# Substitutions in a minibinder against a Pseudoalteromonas DUF6916 protein

The target was a DUF6916 domain-containing protein from Pseudoalteromonas, and the sequence used may represent just one domain. Its binding site spanned several strands and their neighboring loops, mixing hydrophobic, polar and charged side chains.

Target sequence: MEKFNYDNLLGIVGSKAKVSAEQGGTELTIDAVERTSLHGNQWDAFCVVMKGSEDCPLMQGTYTLKHDAFDSVELLISPNSSTEYEIHVSRKIAN

The starting minibinder, 86 residues long: QKFRLSEDELLSIAQYLLEKGAEIVAIGIFLLNLQFEYISLEEKREARERIEARVQEHEERGSDDEEELIKEIVELVQEIIEAYNQ

In silico complex, binder last:
């Protein structure tokens, strides 16, 4: 069962997740979790908005995210600005 | 200062990410961000909606050919990049 899912993330909005890559780590705050237009009977889709410090801007890339609610997951993070980032999830629902 | 990747280069990157387990919509957005340091939230949401619409159309055709889908997404991303640079 994938723990990095819409309901679990929504339940922890406002908390911090640890974010790491080869070169080091930081913490990002989970700011919002939103369903996207792909979400429906065939796709489990959502977007996570995260906020970070001006002092530690992240480049786009693959990062390991950790939080007690979802343990550990490796995901692409896409920056909107030096302090705002998005994660895009699109998972096909088995029928 | 911009560095423009060819469609073949975008496809190679996308196929690599797909083999590593990245998800289709995330790959599409990743390719957009390779061309731009930042894009506005509105522009990113519009691009995501177009990518997601293409994914849904592929599903409605009854196809499960992920390699065909990633090619379609790369073509769409290239169209978005070209329009954005106008």
């Amino acid at each position: 069962m994938e723990k990095f899912n819409y309901d679990n993330l929504l339940g922890i909005v406002g908390s911090k997740a640890k974010v790491s890559a080869e070169q080091g780590g930081t913490e990002l705050t989970i700011d919002a979790v939103e369903r996207t237009s792909l979400h429906g009977n065939q796709w489990d889709a959502f977007c996570v908005v995260m906020k970070g410090s001006e002092d530690c801007p992240l480049m786009q890339g693959t990062y390991t995210l950790k939080h007690d609610a979802f343990d550990s997951v490796e995901l692409l993070i896409s920056p909107n600005s030096s302090t705002e980032y998005e994660i895009h999830v699109s998972r096909k629902i088995a029928n | 200062q911009k560095f423009r990747l060819s469609e073949d280069e975008l496809l190679s990157i996308a196929q690599y990410l797909l083999e590593k387990g990245a998800e289709i919509v995330a790959i599409g957005i990743f390719l957009l961000n390779l061309q731009f340091e930042y894009i506005s939230l509105e522009e990113k949401r519009e691009a995501r909606e177009r990518i997601e619409a293409r994914v849904q159309e592929h599903e409605e055709r009854g196809s499960d050919d992920e390699e065909e889908l990633i090619k379609e997404i790369v073509e769409l991303v290239q169209e978005i990049i070209e329009a954005y640079n106008q």

All structures here were predicted, and the verdicts on binding were computed from their interfaces rather than measured.

## Step 1: F30→L, E37→Y and Q56→A

In the binder's second helix, F30 lay against target Q60 and L76. Loop residue E37 only grazed target P79, as did third-helix Q56 with target S37 and L38. Compared with this variant, the starting design held the predicted advantage.

Leucine kept the same partners as phenylalanine, and the other two positions stayed peripheral. A smaller side chain at 30 may have covered the surface less well, but no substitution was isolated.

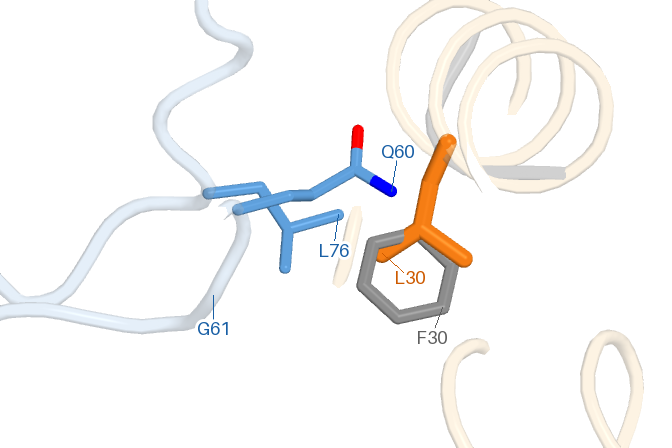
F30→L beside target Q60, G61 and L76, with the old side chain gray, the new one orange and target residues blue. The close-ups each come from a single predicted structure, whose polar contacts are dashed; the text goes by what most predictions agree on, which may be fewer bonds.

## Step 2: V25→S, L34→T and E52→I

Binder V25, in helix 2, rested on target S90 and hydrogen-bonded to it through the backbone, while binder L34 brushed target Q60. In helix 3, E52 hydrogen-bonded to the target loop of T36, S37 and L38. The variant seemed, in the prediction, to bind far less strongly than the starting design.

It could not be placed reliably on the target. Losing the glutamate's hydrogen bonds was one plausible cause among several.

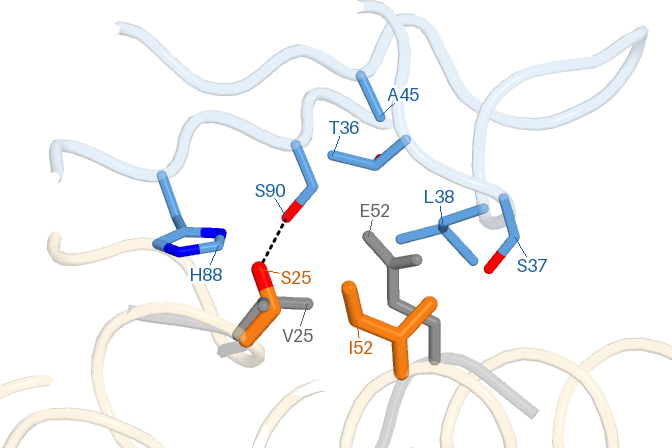
E52→I and V25→S with target T36, S37, L38, H88 and S90.

## Step 3: V25→E, Y38→N and R48→M

Binder V25 touched target S90, the binder's loop residue Y38 covered target N80 and S81, and R48 in helix 3 met target T36. The variant was predicted to bind far worse.

The new glutamate contacted target L38 and the methionine target H88, while the asparagine found no steady partner. A charge beside a leucine and the loss of an aromatic ring could both have been costly.

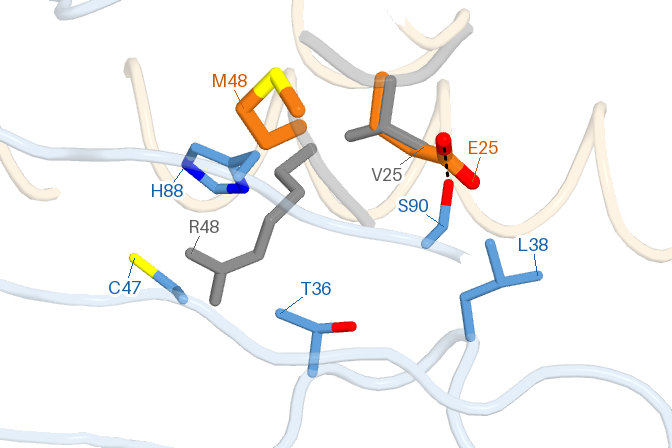
V25→E and R48→M with target T36, L38, H88 and S90.

## Step 4: A26→S

Binder A26, in helix 2, sat against target L76. With serine there, the computed affinity trailed that of the starting design.

The serine hydrogen-bonded to the backbone of target H88 but gave up the contact with L76. A hydroxyl must shed water to enter an interface, and the new bond perhaps failed to repay that cost.

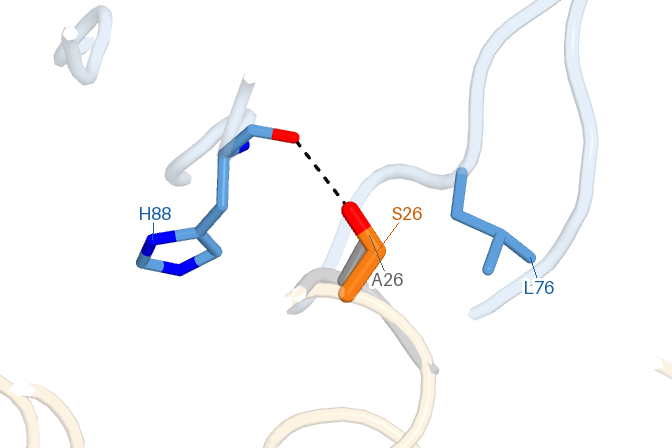
A26→S with target L76 and H88.

## Step 5: I27→L, Y38→L and E52→G

Binder I27, in helix 2, skimmed target L76. Binder Y38 lay over target N80 and S81, and E52 bonded to the target's T36–L38 loop. With these substitutions, predicted recognition of the target deteriorated sharply.

All three new residues made only glancing contact. Glycine offered no side chain for hydrogen bonding and tends to destabilize helices, though removing the tyrosine may also have mattered.

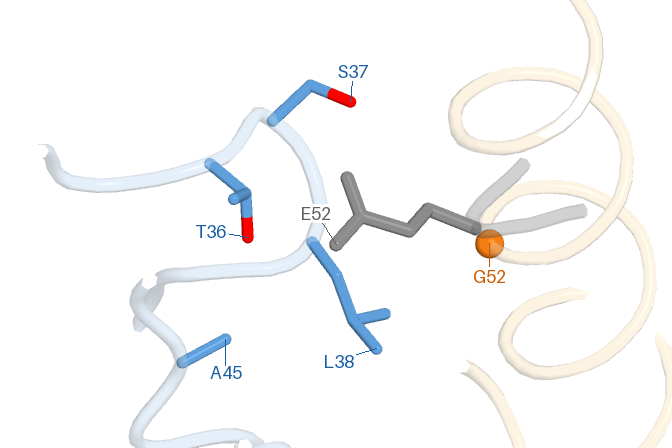
E52→G with target T36, S37, L38 and A45.

## Step 6: V55→F

Binder V55, in helix 3, nestled against target L38 and W43. Phenylalanine in this spot strongly disfavored binding in the model.

The ring reached the same two residues, but contacts shifted elsewhere, with binder V25 leaving target S90. This suggested that the hydrophobic patch could not take the extra bulk without displacing the binder.

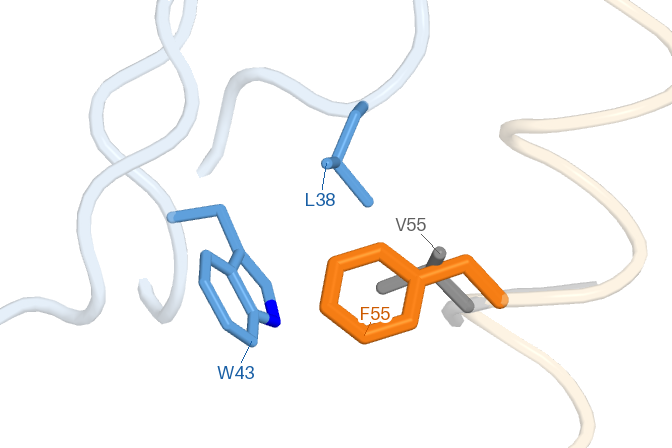
V55→F with target L38 and W43.

## Step 7: A26→P, I29→M and E37→I

Along helix 2, binder A26 touched target L76 and I29 touched target H88, while the loop's E37 hardly reached target P79. Against the starting design, the prediction was a tie, and the substitutions were not kept.

Proline contacted both L76 and H88, methionine retained H88, and isoleucine had no lasting partner. Proline is often tolerated near the start of a helix, and the nonpolar contacts apparently remained adequate.

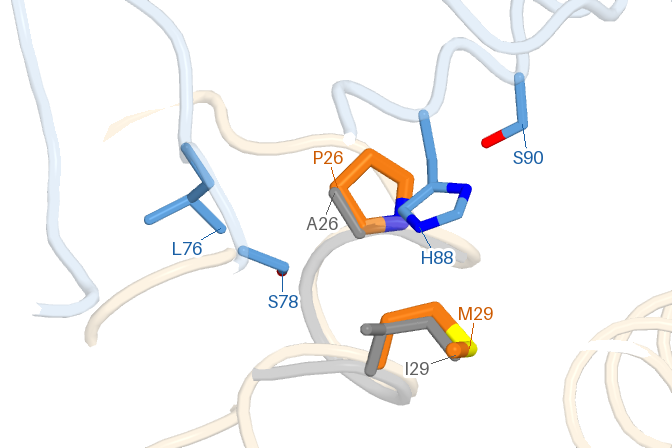
A26→P and I29→M with target L76, S78, H88 and S90.

## Step 8: V25→Y

Binder V25, which leaned on target S90, was now changed alone. The tyrosine variant appeared to bind far less strongly than the starting design, according to the prediction.

No trustworthy bound arrangement emerged, so there were no new contacts to inspect. The large ring probably did not fit where the compact valine had sat.

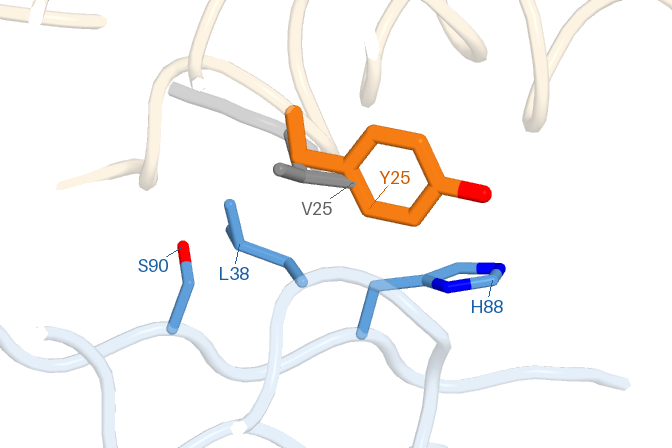
V25→Y with target L38, H88 and S90.

## Step 9: A26→Y, F30→T and V55→L

Binder A26 and F30 shared target L76, F30 also met target Q60, and V55 touched target L38 and W43. This variant was modelled as binding much worse.

Tyrosine and leucine kept their predecessors' partners, but threonine scarcely reached Q60 or L76. Lost coverage at 30 or added bulk at 26 and 55 could each have contributed.

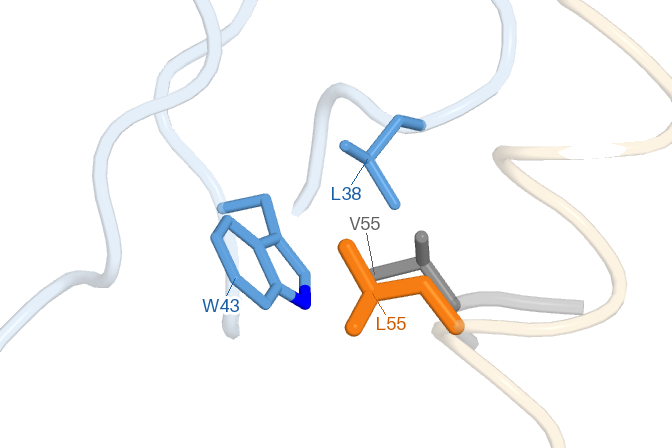
V55→L with target L38 and W43.

## Step 10: E59→R

Binder E59, late in helix 3, lay against target Q42. The expected affinity with arginine roughly equaled that of the starting design, which remained the best design so far.

Arginine kept the Q42 contact, and binder Q56 gained hydrogen bonds to target Q42 and W43. Tolerance of a charge reversal suggested that charge mattered little here.

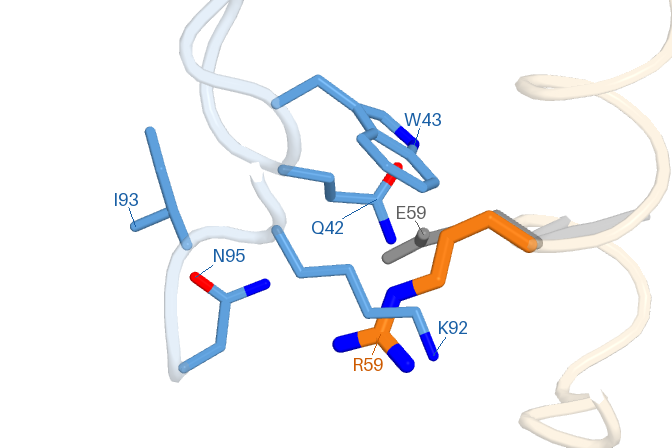
E59→R with target Q42, W43 and K92.

## Step 11: V25→T, A26→V and Y38→T

Binder V25 contacted target S90, A26 contacted target L76, and Y38 covered target N80 and S81. Once all three were replaced, computed recognition fell steeply.

The new valine touched target L76 and H88, but threonine at 25 only brushed the target and threonine at 38 held no steady contact. Weaker packing at either threonine was a plausible explanation.

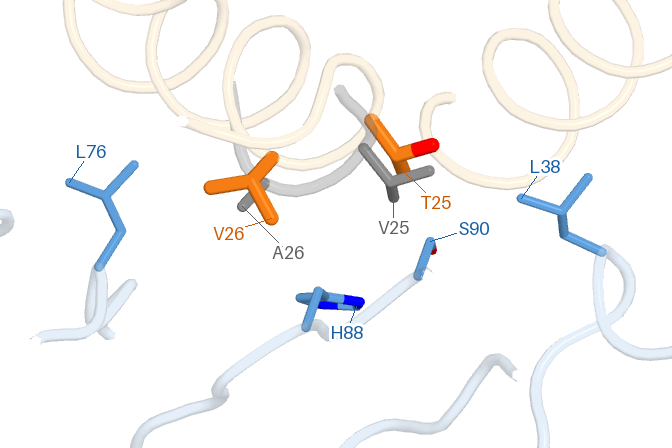
A26→V and V25→T with target L38, L76, H88 and S90.

## Step 12: K44→N

Binder K44, in helix 3, hydrogen-bonded to target S78, N80 and the backbone of P79. Asparagine had an essentially neutral influence on predicted binding and was not carried forward.

Of those bonds, only the one to N80 survived, while binder R48 gained a salt bridge to target E86. Either the lysine's other bonds were worth little or the new bridge compensated.

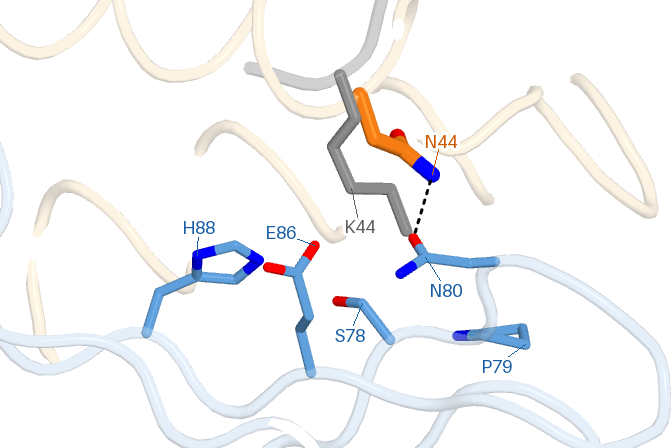
K44→N with target S78, P79, N80 and E86.

## Step 13: E52→I

Binder E52, hydrogen-bonded to side chains and backbone in the target's T36–L38 loop, was replaced on its own. The predicted advantage went to the starting design by a wide margin.

Isoleucine still touched target L38 but could make none of those bonds. Hydroxyls and backbone amides suit a carboxylate, and its removal probably contributed in steps 2 and 5 as well.

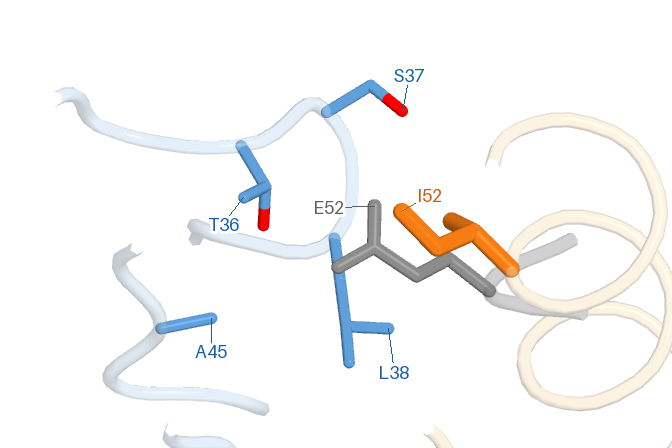
E52→I with target T36, S37, L38 and A45.

## Step 14: I24→E

Binder I24, early in helix 2, had only a faint contact with target S90. In the model, the variant seemed to bind about as strongly as the starting design, which was retained.

Glutamate was just as marginal a contact, so the position probably had little role in the interface.

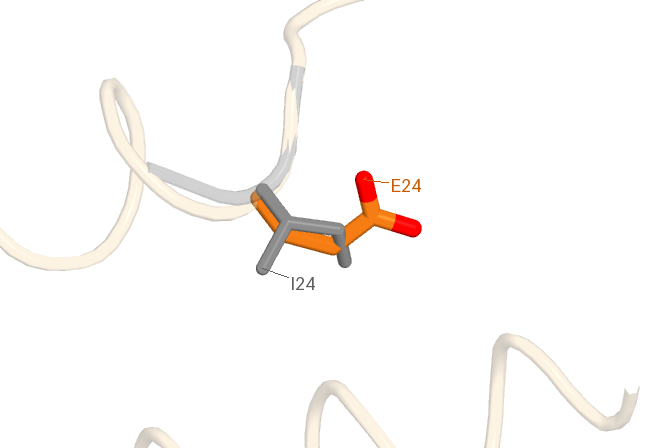
I24→E, with no target residue near enough to be drawn.

## Step 15: V25→L, I39→V and R48→S

Binder V25 rested on target S90, loop residue I39 grazed target N80, and R48 lay against target T36. The variant was computed to bind far worse.

Leucine met target H88 in place of S90, valine stayed peripheral, and serine only skimmed H88. A changed shape at 25 or shorter reach at 48 may have been responsible.

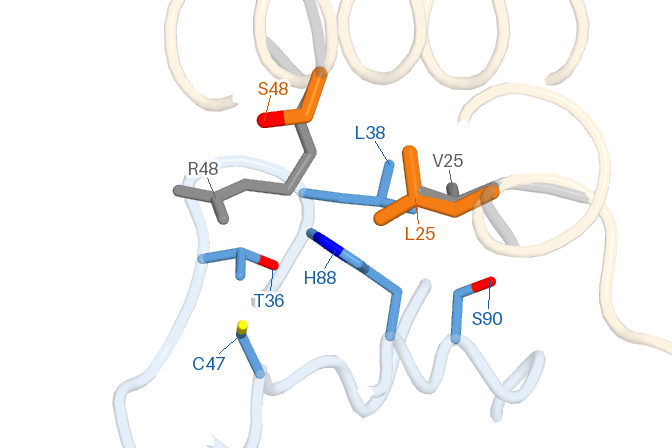
V25→L and R48→S with target T36, L38, H88 and S90.

## Step 16: L41→R

Binder L41, in helix 3, sat at the fringe of target N80, E84 and E86. The predicted affinity with arginine exceeded that of the starting design, making this variant the best design so far.

R41 formed salt bridges with target E34 and E84 and lay against target V49. A long, positive side chain probably suited this acidic patch in a way leucine could not. The backbone hydrogen bond from binder V25 to target S90 disappeared, suggesting that it was dispensable.

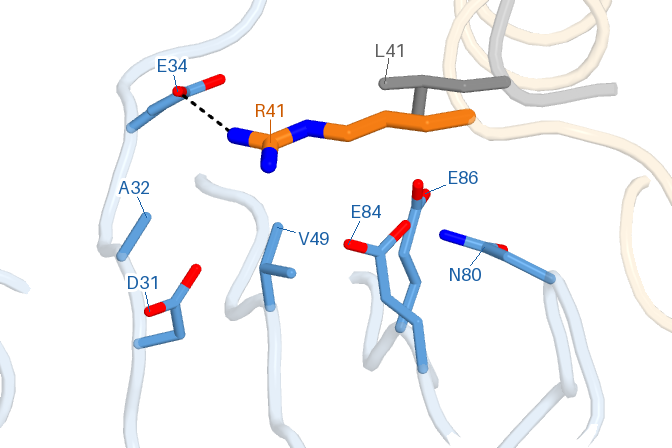
L41→R with target E34, V49, E84 and E86.

## Step 17: E23→S

In the design carrying R41, binder loop residue E23 made a salt bridge with target R91 and a hydrogen bond to the backbone of target S90. With serine, predicted recognition continued much as before, so glutamate stayed.

Serine hydrogen-bonded to target S90 and the backbone of H88. These bonds may have offset the lost salt bridge.

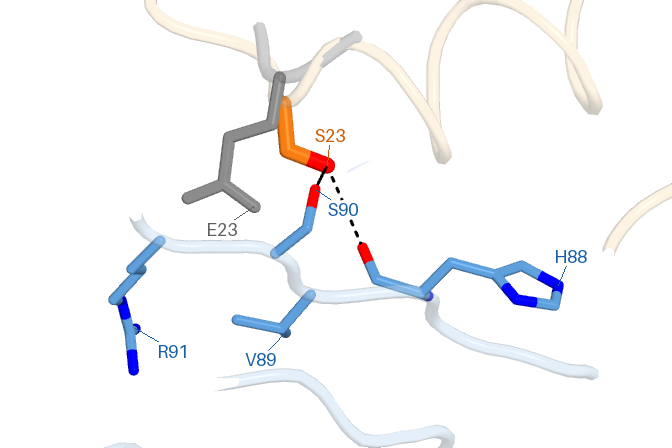
E23→S with target H88, V89, S90 and R91.

## Step 18: A22→Q

In the same binder loop, A22 now only brushed target L76. Glutamine had a roughly neutral effect on modelled binding relative to the best design so far, and was not adopted.

The longer side chain settled against L76, and binder N33 gained hydrogen bonds to target Q60 and S78. The contacts did not explain the lack of a gain.

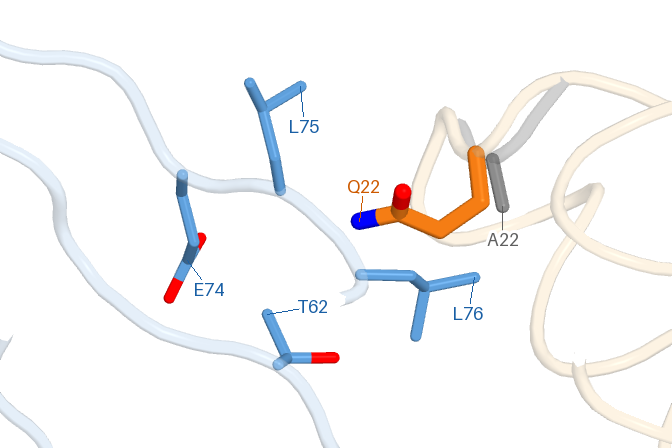
A22→Q with target T62, E74, L75 and L76.

## Step 19: A22→Q, F30→Y and K44→T

Binder A22 grazed target L76, and F30 lay on target Q60 and L76, with a backbone hydrogen bond to Q60. Binder K44 bonded to target S78, P79 and N80 and touched E86 and H88. Against the best design so far, the predicted advantage went to the variant, and all three substitutions were kept.

Glutamine hydrogen-bonded to the backbone of target E74 and L76, tyrosine still lay on Q60 and L76 without the backbone bond, and threonine retained the N80 bond. An amide pairs well with exposed strand backbone, but A22→Q alone had tied, so the gain apparently needed at least one of the other changes.

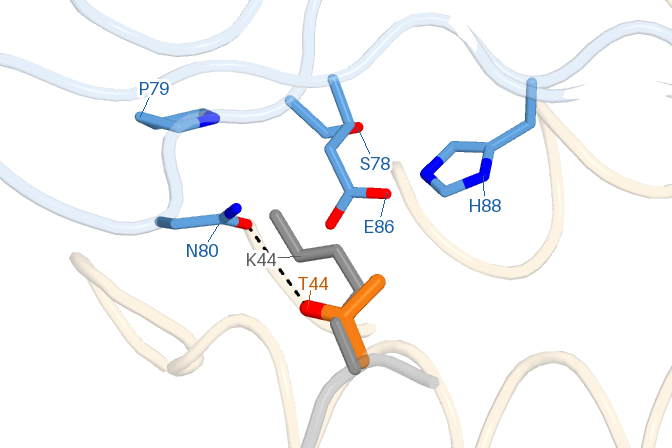
K44→T with target S78, P79, N80, E86 and H88.

## The resulting design: A22→Q, F30→Y, L41→R and K44→T

The best design overall came from step 19. It had a confidently modelled interface and was predicted to bind far better than the starting design.

Final sequence: QKFRLSEDELLSIAQYLLEKGQEIVAIGIYLLNLQFEYISREETREARERIEARVQEHEERGSDDEEELIKEIVELVQEIIEAYNQ

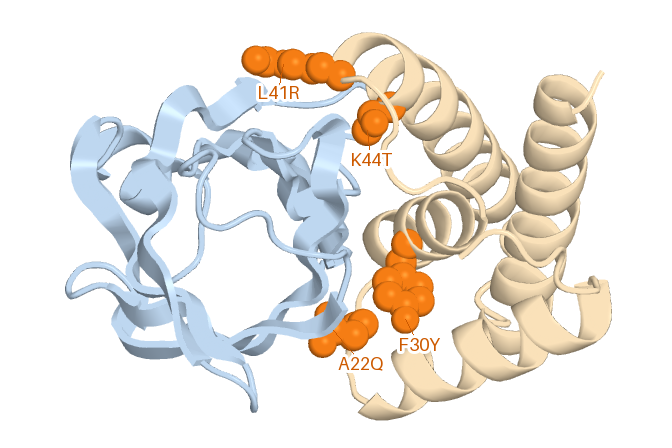
The whole final complex, with the target pale blue, the binder pale orange and side chains that differ from the start as orange spheres.

## What this target wants from a binder

The predictions most clearly favored two charged residues in binder helix 3: glutamate at 52, hydrogen-bonding to the target's T36–L38 loop, and arginine at 41, pairing with target E34 and E84. They also favored compact valines at binder 25, against target S90, and at 55, against target L38 and W43.

Binder position 26 appeared to suit a small nonpolar residue beside target L76. Aromatic rings seemed preferred at binder 30, over target Q60 and L76, and at binder 38, over the target loop around N80, though that evidence came only from combined substitutions. Glutamine at 22, tyrosine at 30 and threonine at 44 were favored as a set. Binder positions 23, 24, 44 and 59 tolerated the single changes tried.

The predictions argued against aromatic bulk at binder 25 or 55, serine at 26, and giving up the hydrogen-bonding glutamate at 52.